# Mutating a minibinder against a Fusobacterium cyclophilin-like fold protein

The target was a cyclophilin-like fold protein from Fusobacterium, possibly a single domain of it.

Target sequence: MKKFSIYFYTFFIILFFKNYESYSNLNDDNLKKEVIKTINMQIGNKNFTIKLFDNNAAQNLITQLPLTLDMKELNGNEKYSYLPKKLPADSQNISEIKAGDLMLFGSDCLVLFYKNFHTSYSYTKIGYIENIDELTAALGNRNIKVKLNILY

Starting binder: MRRKRTVIITEAFLESLAAQGYDDEQIVHVVRKLAQQAANSGDRDDDDDDDDRVRVVLIRNDGSVRSADFDPQDDPLQALAELILD

Modelled complex:
Amino acid sequence: MKKFSIYFYTFFIILFFKNYESYSNLNDDNLKKEVIKTINMQIGNKNFTIKLFDNNAAQNLITQLPLTLDMKELNGNEKYSYLPKKLPADSQNISEIKAGDLMLFGSDCLVLFYKNFHTSYSYTKIGYIENIDELTAALGNRNIKVKLNILY
Amino acid sequence: MRRKRTVIITEAFLESLAAQGYDDEQIVHVVRKLAQQAANSGDRDDDDDDDDRVRVVLIRNDGSVRSADFDPQDDPLQALAELILD
Repeated sequence: MKKFSIYFYTFFIILFFKNYESYSNLNDDNLKKEVIKTINMQIGNKNFTIKLFDNNAAQNLITQLPLTLDMKELNGNEKYSYLPKKLPADSQNISEIKAGDLMLFGSDCLVLFYKNFHTSYSYTKIGYIENIDELTAALGNRNIKVKLNILY
Repeated sequence: MRRKRTVIITEAFLESLAAQGYDDEQIVHVVRKLAQQAANSGDRDDDDDDDDRVRVVLIRNDGSVRSADFDPQDDPLQALAELILD
């Protein structure tokens, strides 16, 4: 295979890699079936489980983790932060926001909602958090720092 | 026939956001959301050269008007900031 000649040019990487074909065959035969369905949001000392939707935006977000985001308060119902890298957006008319919804505005703005309300804005769905009372208390009504990571 | 998708912003509206404690980035963000709303709610005219863009119009306190066309999905916040903050 052509890719194996490129693989040999990075011989010091071979030691971490072993052999490209061997590495690929051992790890990648069914890896596309192992979808991460949850990630963690840390606010102060509290941790919240984000349940992810099965879509390209949510899966791409995982590749950017860990992230520390300085989220800004808006309208008393949402925190938002611009991401360092864009996500593949699929914006849809949502109509109804539920507290705990995590969404993408445009291709680059992550939004966490903490109240129920009607919206005319379009978003890409990312995921949601179910523990709303603790989430709302942890978020408060001001700008806040959150950390997104994968807990193993 | 429907009008072009346009969002009209007054300088007084921007000043009211600043008075509420919004910083410049938040103000630009709010305007970006209004532009996206306008893009989604109007009739689309696919025959126009700039058929997917939204016109943002700023009316200043002195009555002068500035405008530019934006794509709220792709155009950077800096371009919108130059229209509405300068």

Every structure and binding outcome here was a computed prediction, with no experiment behind it.

## Glutamine 73 to tyrosine

The binder's Gln73 sat in a loop, hydrogen bonding to the target's Ser91 and resting against Gly106. With tyrosine there, the predicted association seemed to deteriorate. The ring only grazed Ser91 and Ser107, and the binder's Glu25 lost contact with the target's Tyr82. A bulky aromatic probably fitted this polar spot less well than a slender amide.

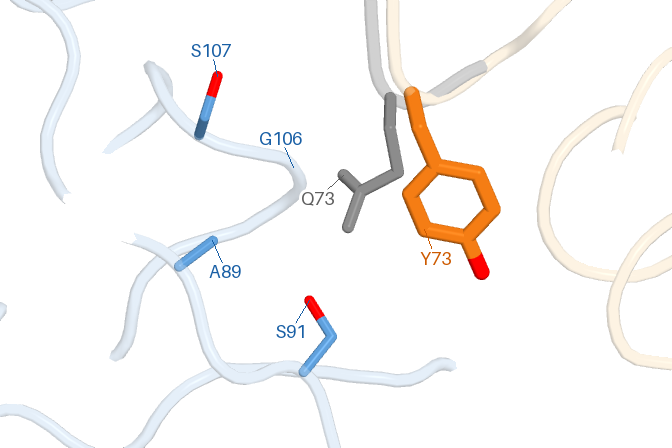
Glutamine 73 to tyrosine, with the old side chain gray, the new one orange and the target's Ala89, Ser91, Gly106 and Ser107 blue. Throughout, dashed lines are the polar contacts of just the one model drawn; the text follows the consensus of the predictions, so the two can differ.

## Glutamate 25 to arginine

Glu25, in the binder's second helix, formed a salt bridge with the target's Lys72, hydrogen bonded to Tyr80 and touched Tyr82. Arginine appeared to compromise predicted binding severely. It did no more than brush Tyr80. A long, positive side chain was likely repelled by the equally positive Lys72.

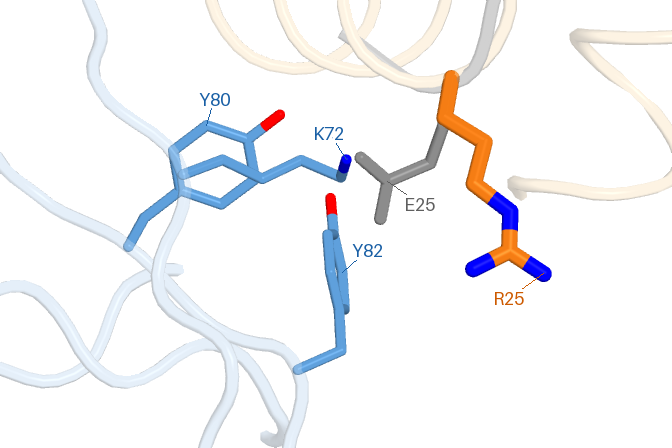
Glutamate 25 to arginine, with the target's Lys72, Tyr80 and Tyr82.

## Leucine 77 to isoleucine

Leu77, in the binder's third helix, leaned on the target's Tyr82. Isoleucine sent predicted affinity up, and this mutant became the parent.

Ile77 still met Tyr82, while the binder's Glu25 no longer did. In the nearby binder loop, Gln73 gained a backbone-to-backbone hydrogen bond with the target's Ser107, and the backbone of Asp74 bonded to the target's Lys86. Isoleucine branches closer to the main chain than leucine, and that change of shape may have seated the loop better.

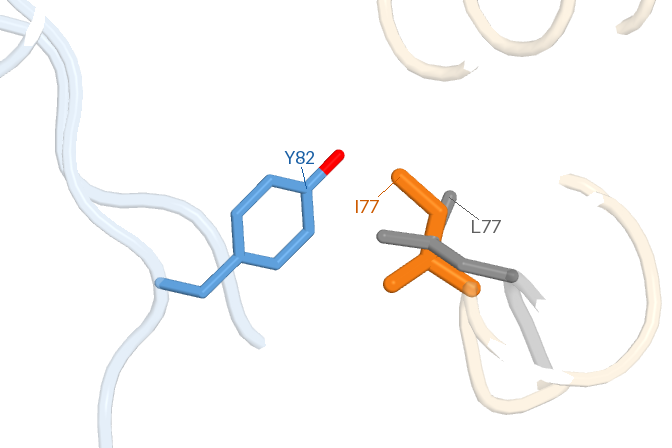
Leucine 77 to isoleucine, with the target's Tyr82.

## Isoleucine 77 to valine

The parent's new Ile77 lay against the target's Tyr82. With valine, the modelled association seemed to weaken, so isoleucine stayed. Val77 also touched Tyr82, leaving no obvious explanation in the contacts. Valine has the same early branch but one carbon fewer, suggesting that reach mattered as well as shape.

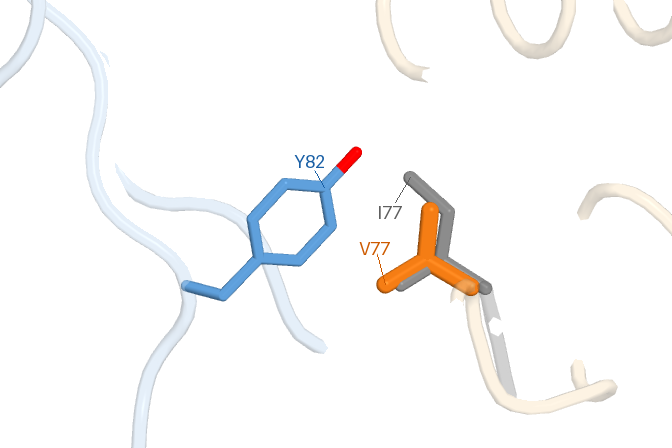
Isoleucine 77 to valine, with the target's Tyr82.

## Histidine 29 to glutamine

His29, in the binder's second helix, nestled against the target's Tyr80 and Tyr82 and hydrogen bonded to the latter. Glutamine appeared to do great harm to predicted binding. The mutant could not be placed reliably on the target, so its contacts were unknown. Glutamine can form hydrogen bonds, but histidine's compact ring was probably needed to fit against the tyrosines.

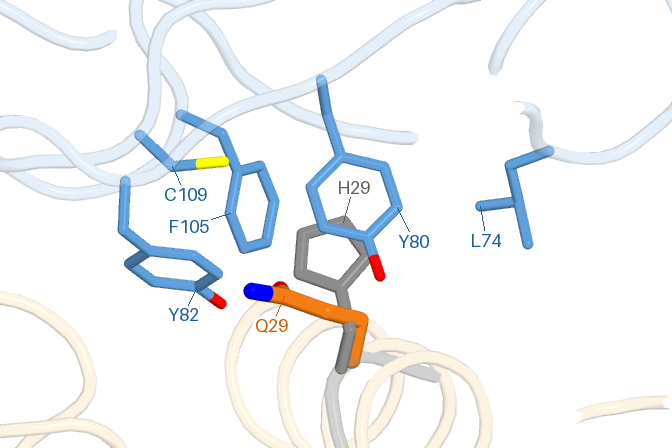
Histidine 29 to glutamine, overlaid on the parent's pose, with the target's Leu74, Tyr80, Tyr82, Phe105 and Cys109.

## Tyrosine 22 to glutamine

From a binder loop, Tyr22 covered the target's Leu74 and, in this parent, hydrogen bonded to Asn75. Predicted affinity went down with glutamine. Gln22 hardly reached Leu74, and the bond to Asn75 was gone. Tyrosine likely suited the spot by offering both a broad ring for the leucine and a hydroxyl for the asparagine.

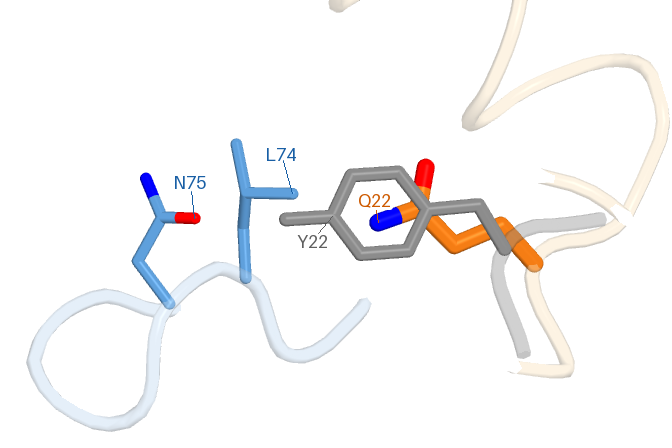
Tyrosine 22 to glutamine, with the target's Leu74 and Asn75.

## Leucine 34 to phenylalanine

Leu34, in the binder's second helix, made only glancing contact with the target's Tyr121. With phenylalanine, the computed association seemed to suffer. The ring came into no better contact with Tyr121, so the interface did not explain the drop. Perhaps the extra bulk disturbed the binder's own packing.

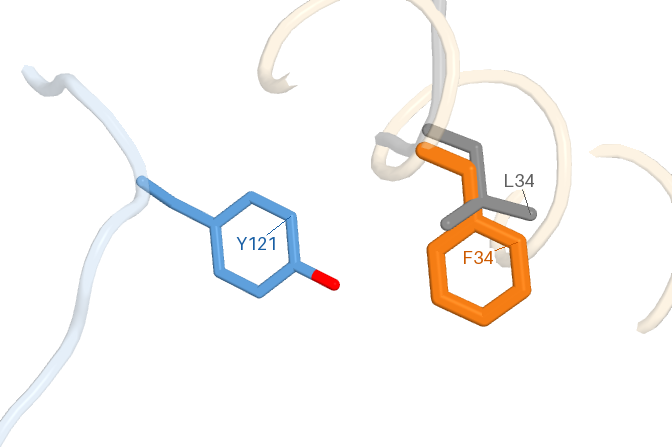
Leucine 34 to phenylalanine, with the target's Tyr121.

## Arginine 32 to glutamate

Arg32, also in the binder's second helix, hydrogen bonded to the target's Tyr82, lay along Phe105 and formed a salt bridge with Asp108. Glutamate appeared to undermine predicted binding badly. No dependable bound arrangement emerged. Reversing the charge presumably replaced an attraction to Asp108 with a repulsion.

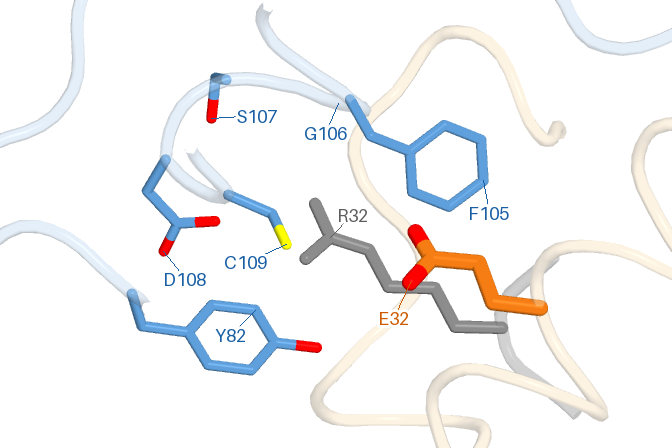
Arginine 32 to glutamate, with the target's Tyr82, Phe105, Asp108 and neighboring residues.

## Arginine 32 to tyrosine

This mutation replaced the same arginine, the partner of the target's Tyr82, Phe105 and Asp108, with an uncharged ring. Predicted affinity fell steeply.

Tyr32 touched both aromatic residues but made neither the hydrogen bond nor the salt bridge. The binder's Asp75 ended up near the like-charged Asp108, and its Gln36 and Asn40 let go of the target's Ser122. Packing alone apparently could not stand in for a positive charge between these acids.

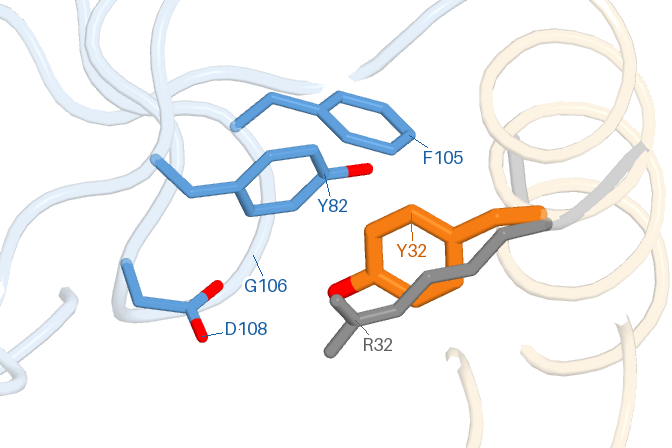
Arginine 32 to tyrosine, with the parent overlaid on the mutant's pose and the target's Tyr82, Phe105, Gly106 and Asp108 drawn.

## Arginine 32 to asparagine

Next, a short, neutral amide took the place of the arginine that spanned the target's Tyr82, Phe105 and Asp108. With asparagine, the predicted association seemed to deteriorate sharply.

Asn32 kept the hydrogen bond to Tyr82 and nothing else. The binder's Asp75 again approached Asp108, while its Gln36 and Gln73 lost their bonds to the target's Ser122 and Ser91, respectively. Together, the substitutions suggested that this position needed arginine's combination of length, charge and hydrogen bonding.

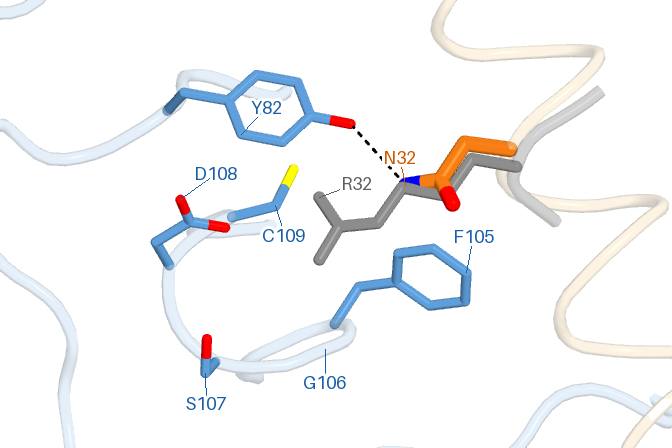
Arginine 32 to asparagine, with the target's Tyr82, Phe105, Asp108 and neighboring residues.

## Histidine 29 to tryptophan

Here the binder's His29, tucked against the target's Tyr80 and Tyr82, gave way to a larger ring system. Tryptophan appeared to compromise modelled binding heavily. As with glutamine, the prediction settled on no trustworthy placement. Being aromatic was apparently not enough, and the site probably depended on histidine's size and hydrogen-bonding geometry.

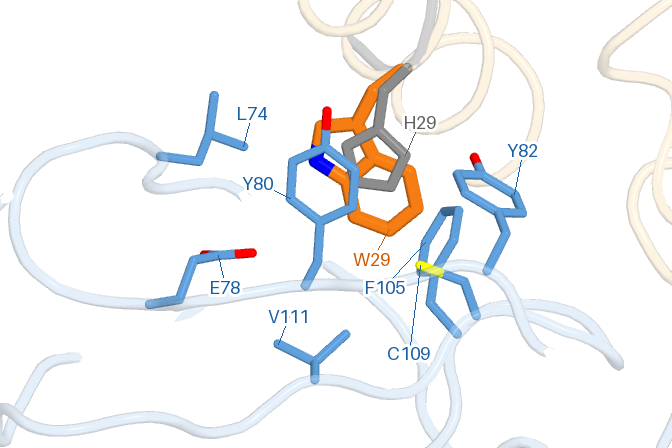
Histidine 29 to tryptophan, overlaid on the parent's pose, with target residues including Tyr80, Tyr82 and Phe105.

## Leucine 34 to tyrosine

The binder's Leu34, at the fringe of the target's Tyr121, was changed to another aromatic. Predicted affinity dropped a long way.

Tyr34 still only skimmed Tyr121, but contacts shifted elsewhere. The binder's Gln36 stopped resting on Ser122, its Gln73 lost hydrogen bonds to Ser91 and Gly106, and its Asp75 drew near the target's Asp108. Both rings may have crowded the binder, with the hydroxyl making matters worse.

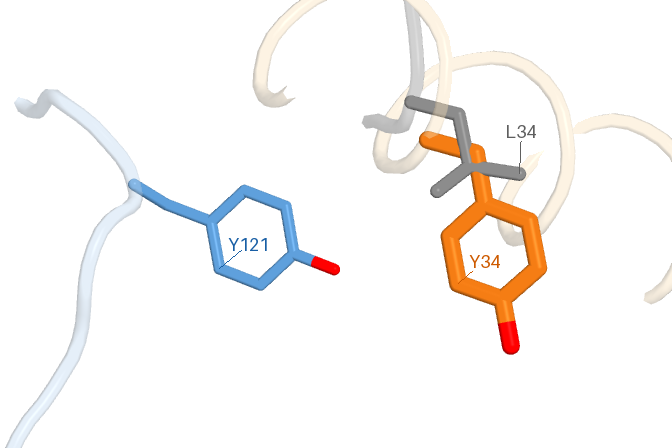
Leucine 34 to tyrosine, with the target's Tyr121.

## Glutamine 37 to leucine

Gln37, in the binder's second helix, hydrogen bonded to the target's Ser120 and lay against Tyr121. With leucine, the predicted association seemed to improve, and this mutant, which also carried Ile77, became the parent.

Leu37 gave up the hydrogen bond and fitted against both Ser120 and Tyr121. A bond at the protein surface competes with water and often earns little, so a nonpolar side chain covering the tyrosine was plausibly the better trade.

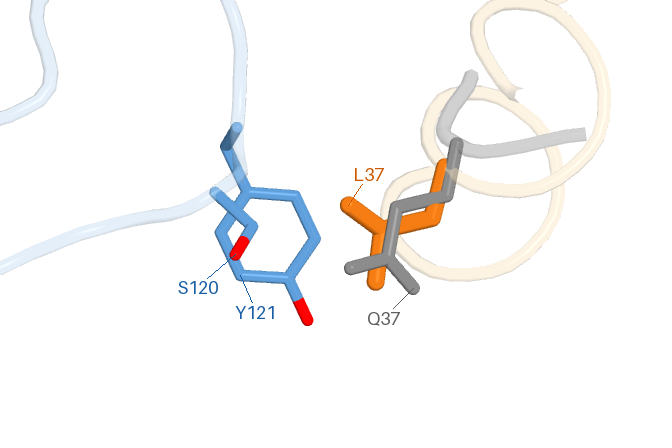
Glutamine 37 to leucine, with the target's Ser120 and Tyr121.

## Glutamate 25 to alanine

By now, the binder's Glu25 engaged only the target's Lys72, through packing and a salt bridge. Alanine appeared to be neutral for predicted binding, and the parent was kept.

Ala25 still touched Lys72. The salt bridge looked dispensable, perhaps because the binder's Asp23 also paired with that lysine. Arginine's earlier penalty therefore probably came from the charge or bulk it added, more than from the acid it removed.

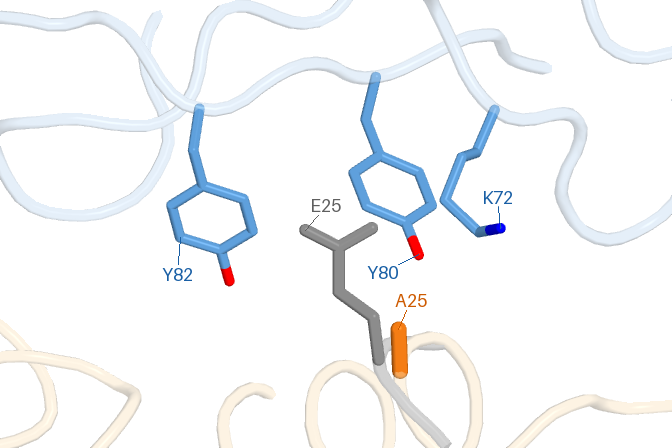
Glutamate 25 to alanine, with the target's Lys72, Tyr80 and Tyr82.

## Glutamate 15 to glutamine

Glu15, in the binder's first helix, had no lasting contact with the target. Predicted affinity stayed about level with glutamine, and the mutation was not carried forward. Gln15 was equally uninvolved, consistent with a charge that mattered little away from the interface.

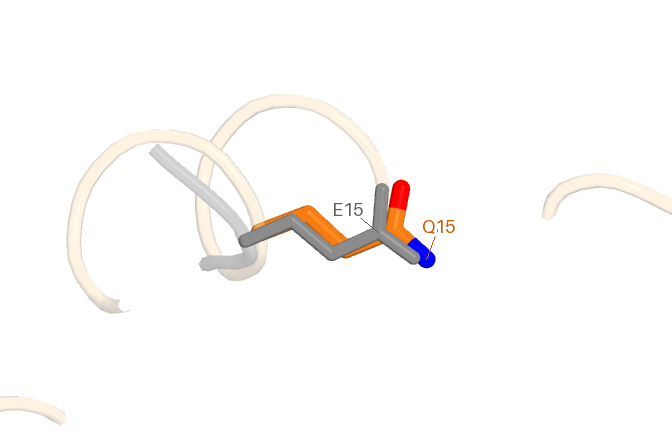
Glutamate 15 to glutamine, with no target residue close enough to draw.

## Alanine 68 to valine

Ala68, in the binder's third strand, also stood clear of the target. With valine, the computed association seemed to worsen.

Val68 made no steady contact either. Yet the binder's Tyr22 lost its hydrogen bond to the target's Asn75, and Gln73 lost those to Ser91 and Gly106. The binder's Asp75 neared the target's Asp108, and Glu25 regained Tyr82. Added bulk may have nudged the binder's fold enough to affect the interface from a distance.

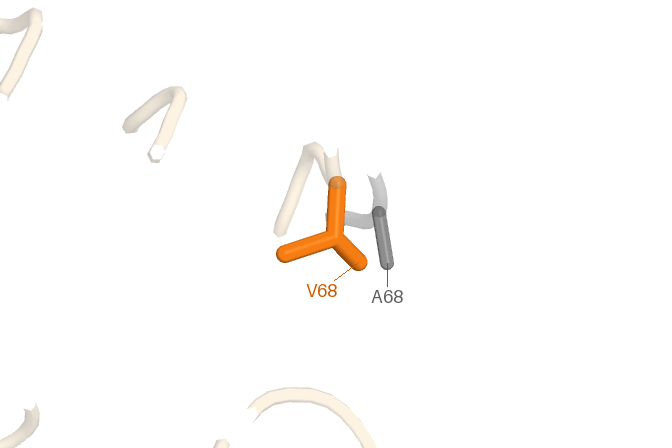
Alanine 68 to valine, with no target residue close enough to draw.

## Glutamine 73 to glutamate

In this parent, the binder's Gln73 hydrogen bonded to the target's Ser91 and Gly106, rested on Gly106, and held Ser107 through its backbone. Glutamate appeared to make little difference to predicted binding, so glutamine stayed.

Glu73 lost the Gly106 contacts but kept the bonds to Ser91 and Ser107. Unlike tyrosine, it preserved glutamine's shape and its link to Ser91, which seemed sufficient.

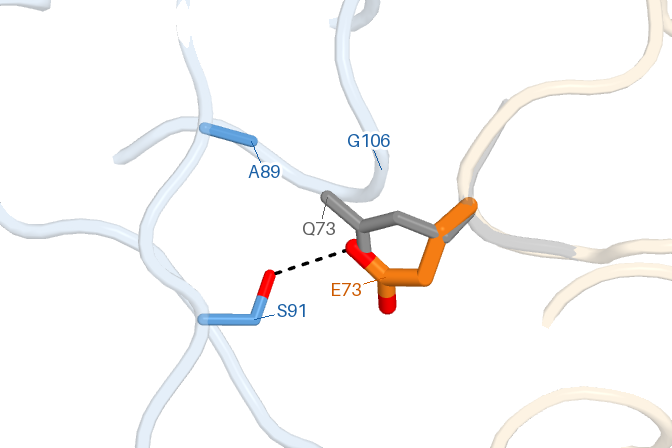
Glutamine 73 to glutamate, with the parent overlaid on the mutant's pose and the target's Ala89, Ser91 and Gly106 drawn.

## What this target wanted from a binder

The best design combined leucine 77 to isoleucine with glutamine 37 to leucine. Its modelled interface was confident, and its predicted binding was far better than that of the starting binder.

Final binder: MRRKRTVIITEAFLESLAAQGYDDEQIVHVVRKLAQLAANSGDRDDDDDDDDRVRVVLIRNDGSVRSADFDPQDDPIQALAELILD

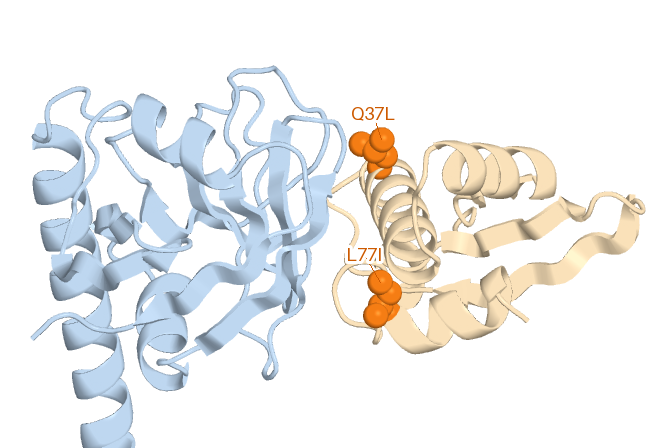
The final complex, with the target pale blue, the binder pale orange and the mutated side chains, Leu37 and Ile77, as orange spheres.

The binder's second helix carried most of the interface. The predictions most strongly favored histidine at 29, against the target's Tyr80 and Tyr82, and arginine at 32, reaching past Phe105 to Asp108. The binder's Asp23, Gln26, Lys33, Gln36 and Asn40 also made contacts but were never varied.

Around that center, the predictions favored nonpolar packing from leucine at 37 on the target's Tyr121 and isoleucine at 77 on Tyr82, along with tyrosine at 22 over Leu74. Position 73 did best with a slim polar side chain, glutamine or glutamate, that could bond to Ser91. Position 25 accepted glutamate or alanine.

They disfavored arginine beside the target's Lys72, loss of the positive charge facing Asp108, aromatic rings at binder positions 34 and 73, and shortening 77 to valine. Extra bulk was worth avoiding even at 68, which made no steady contact with the target.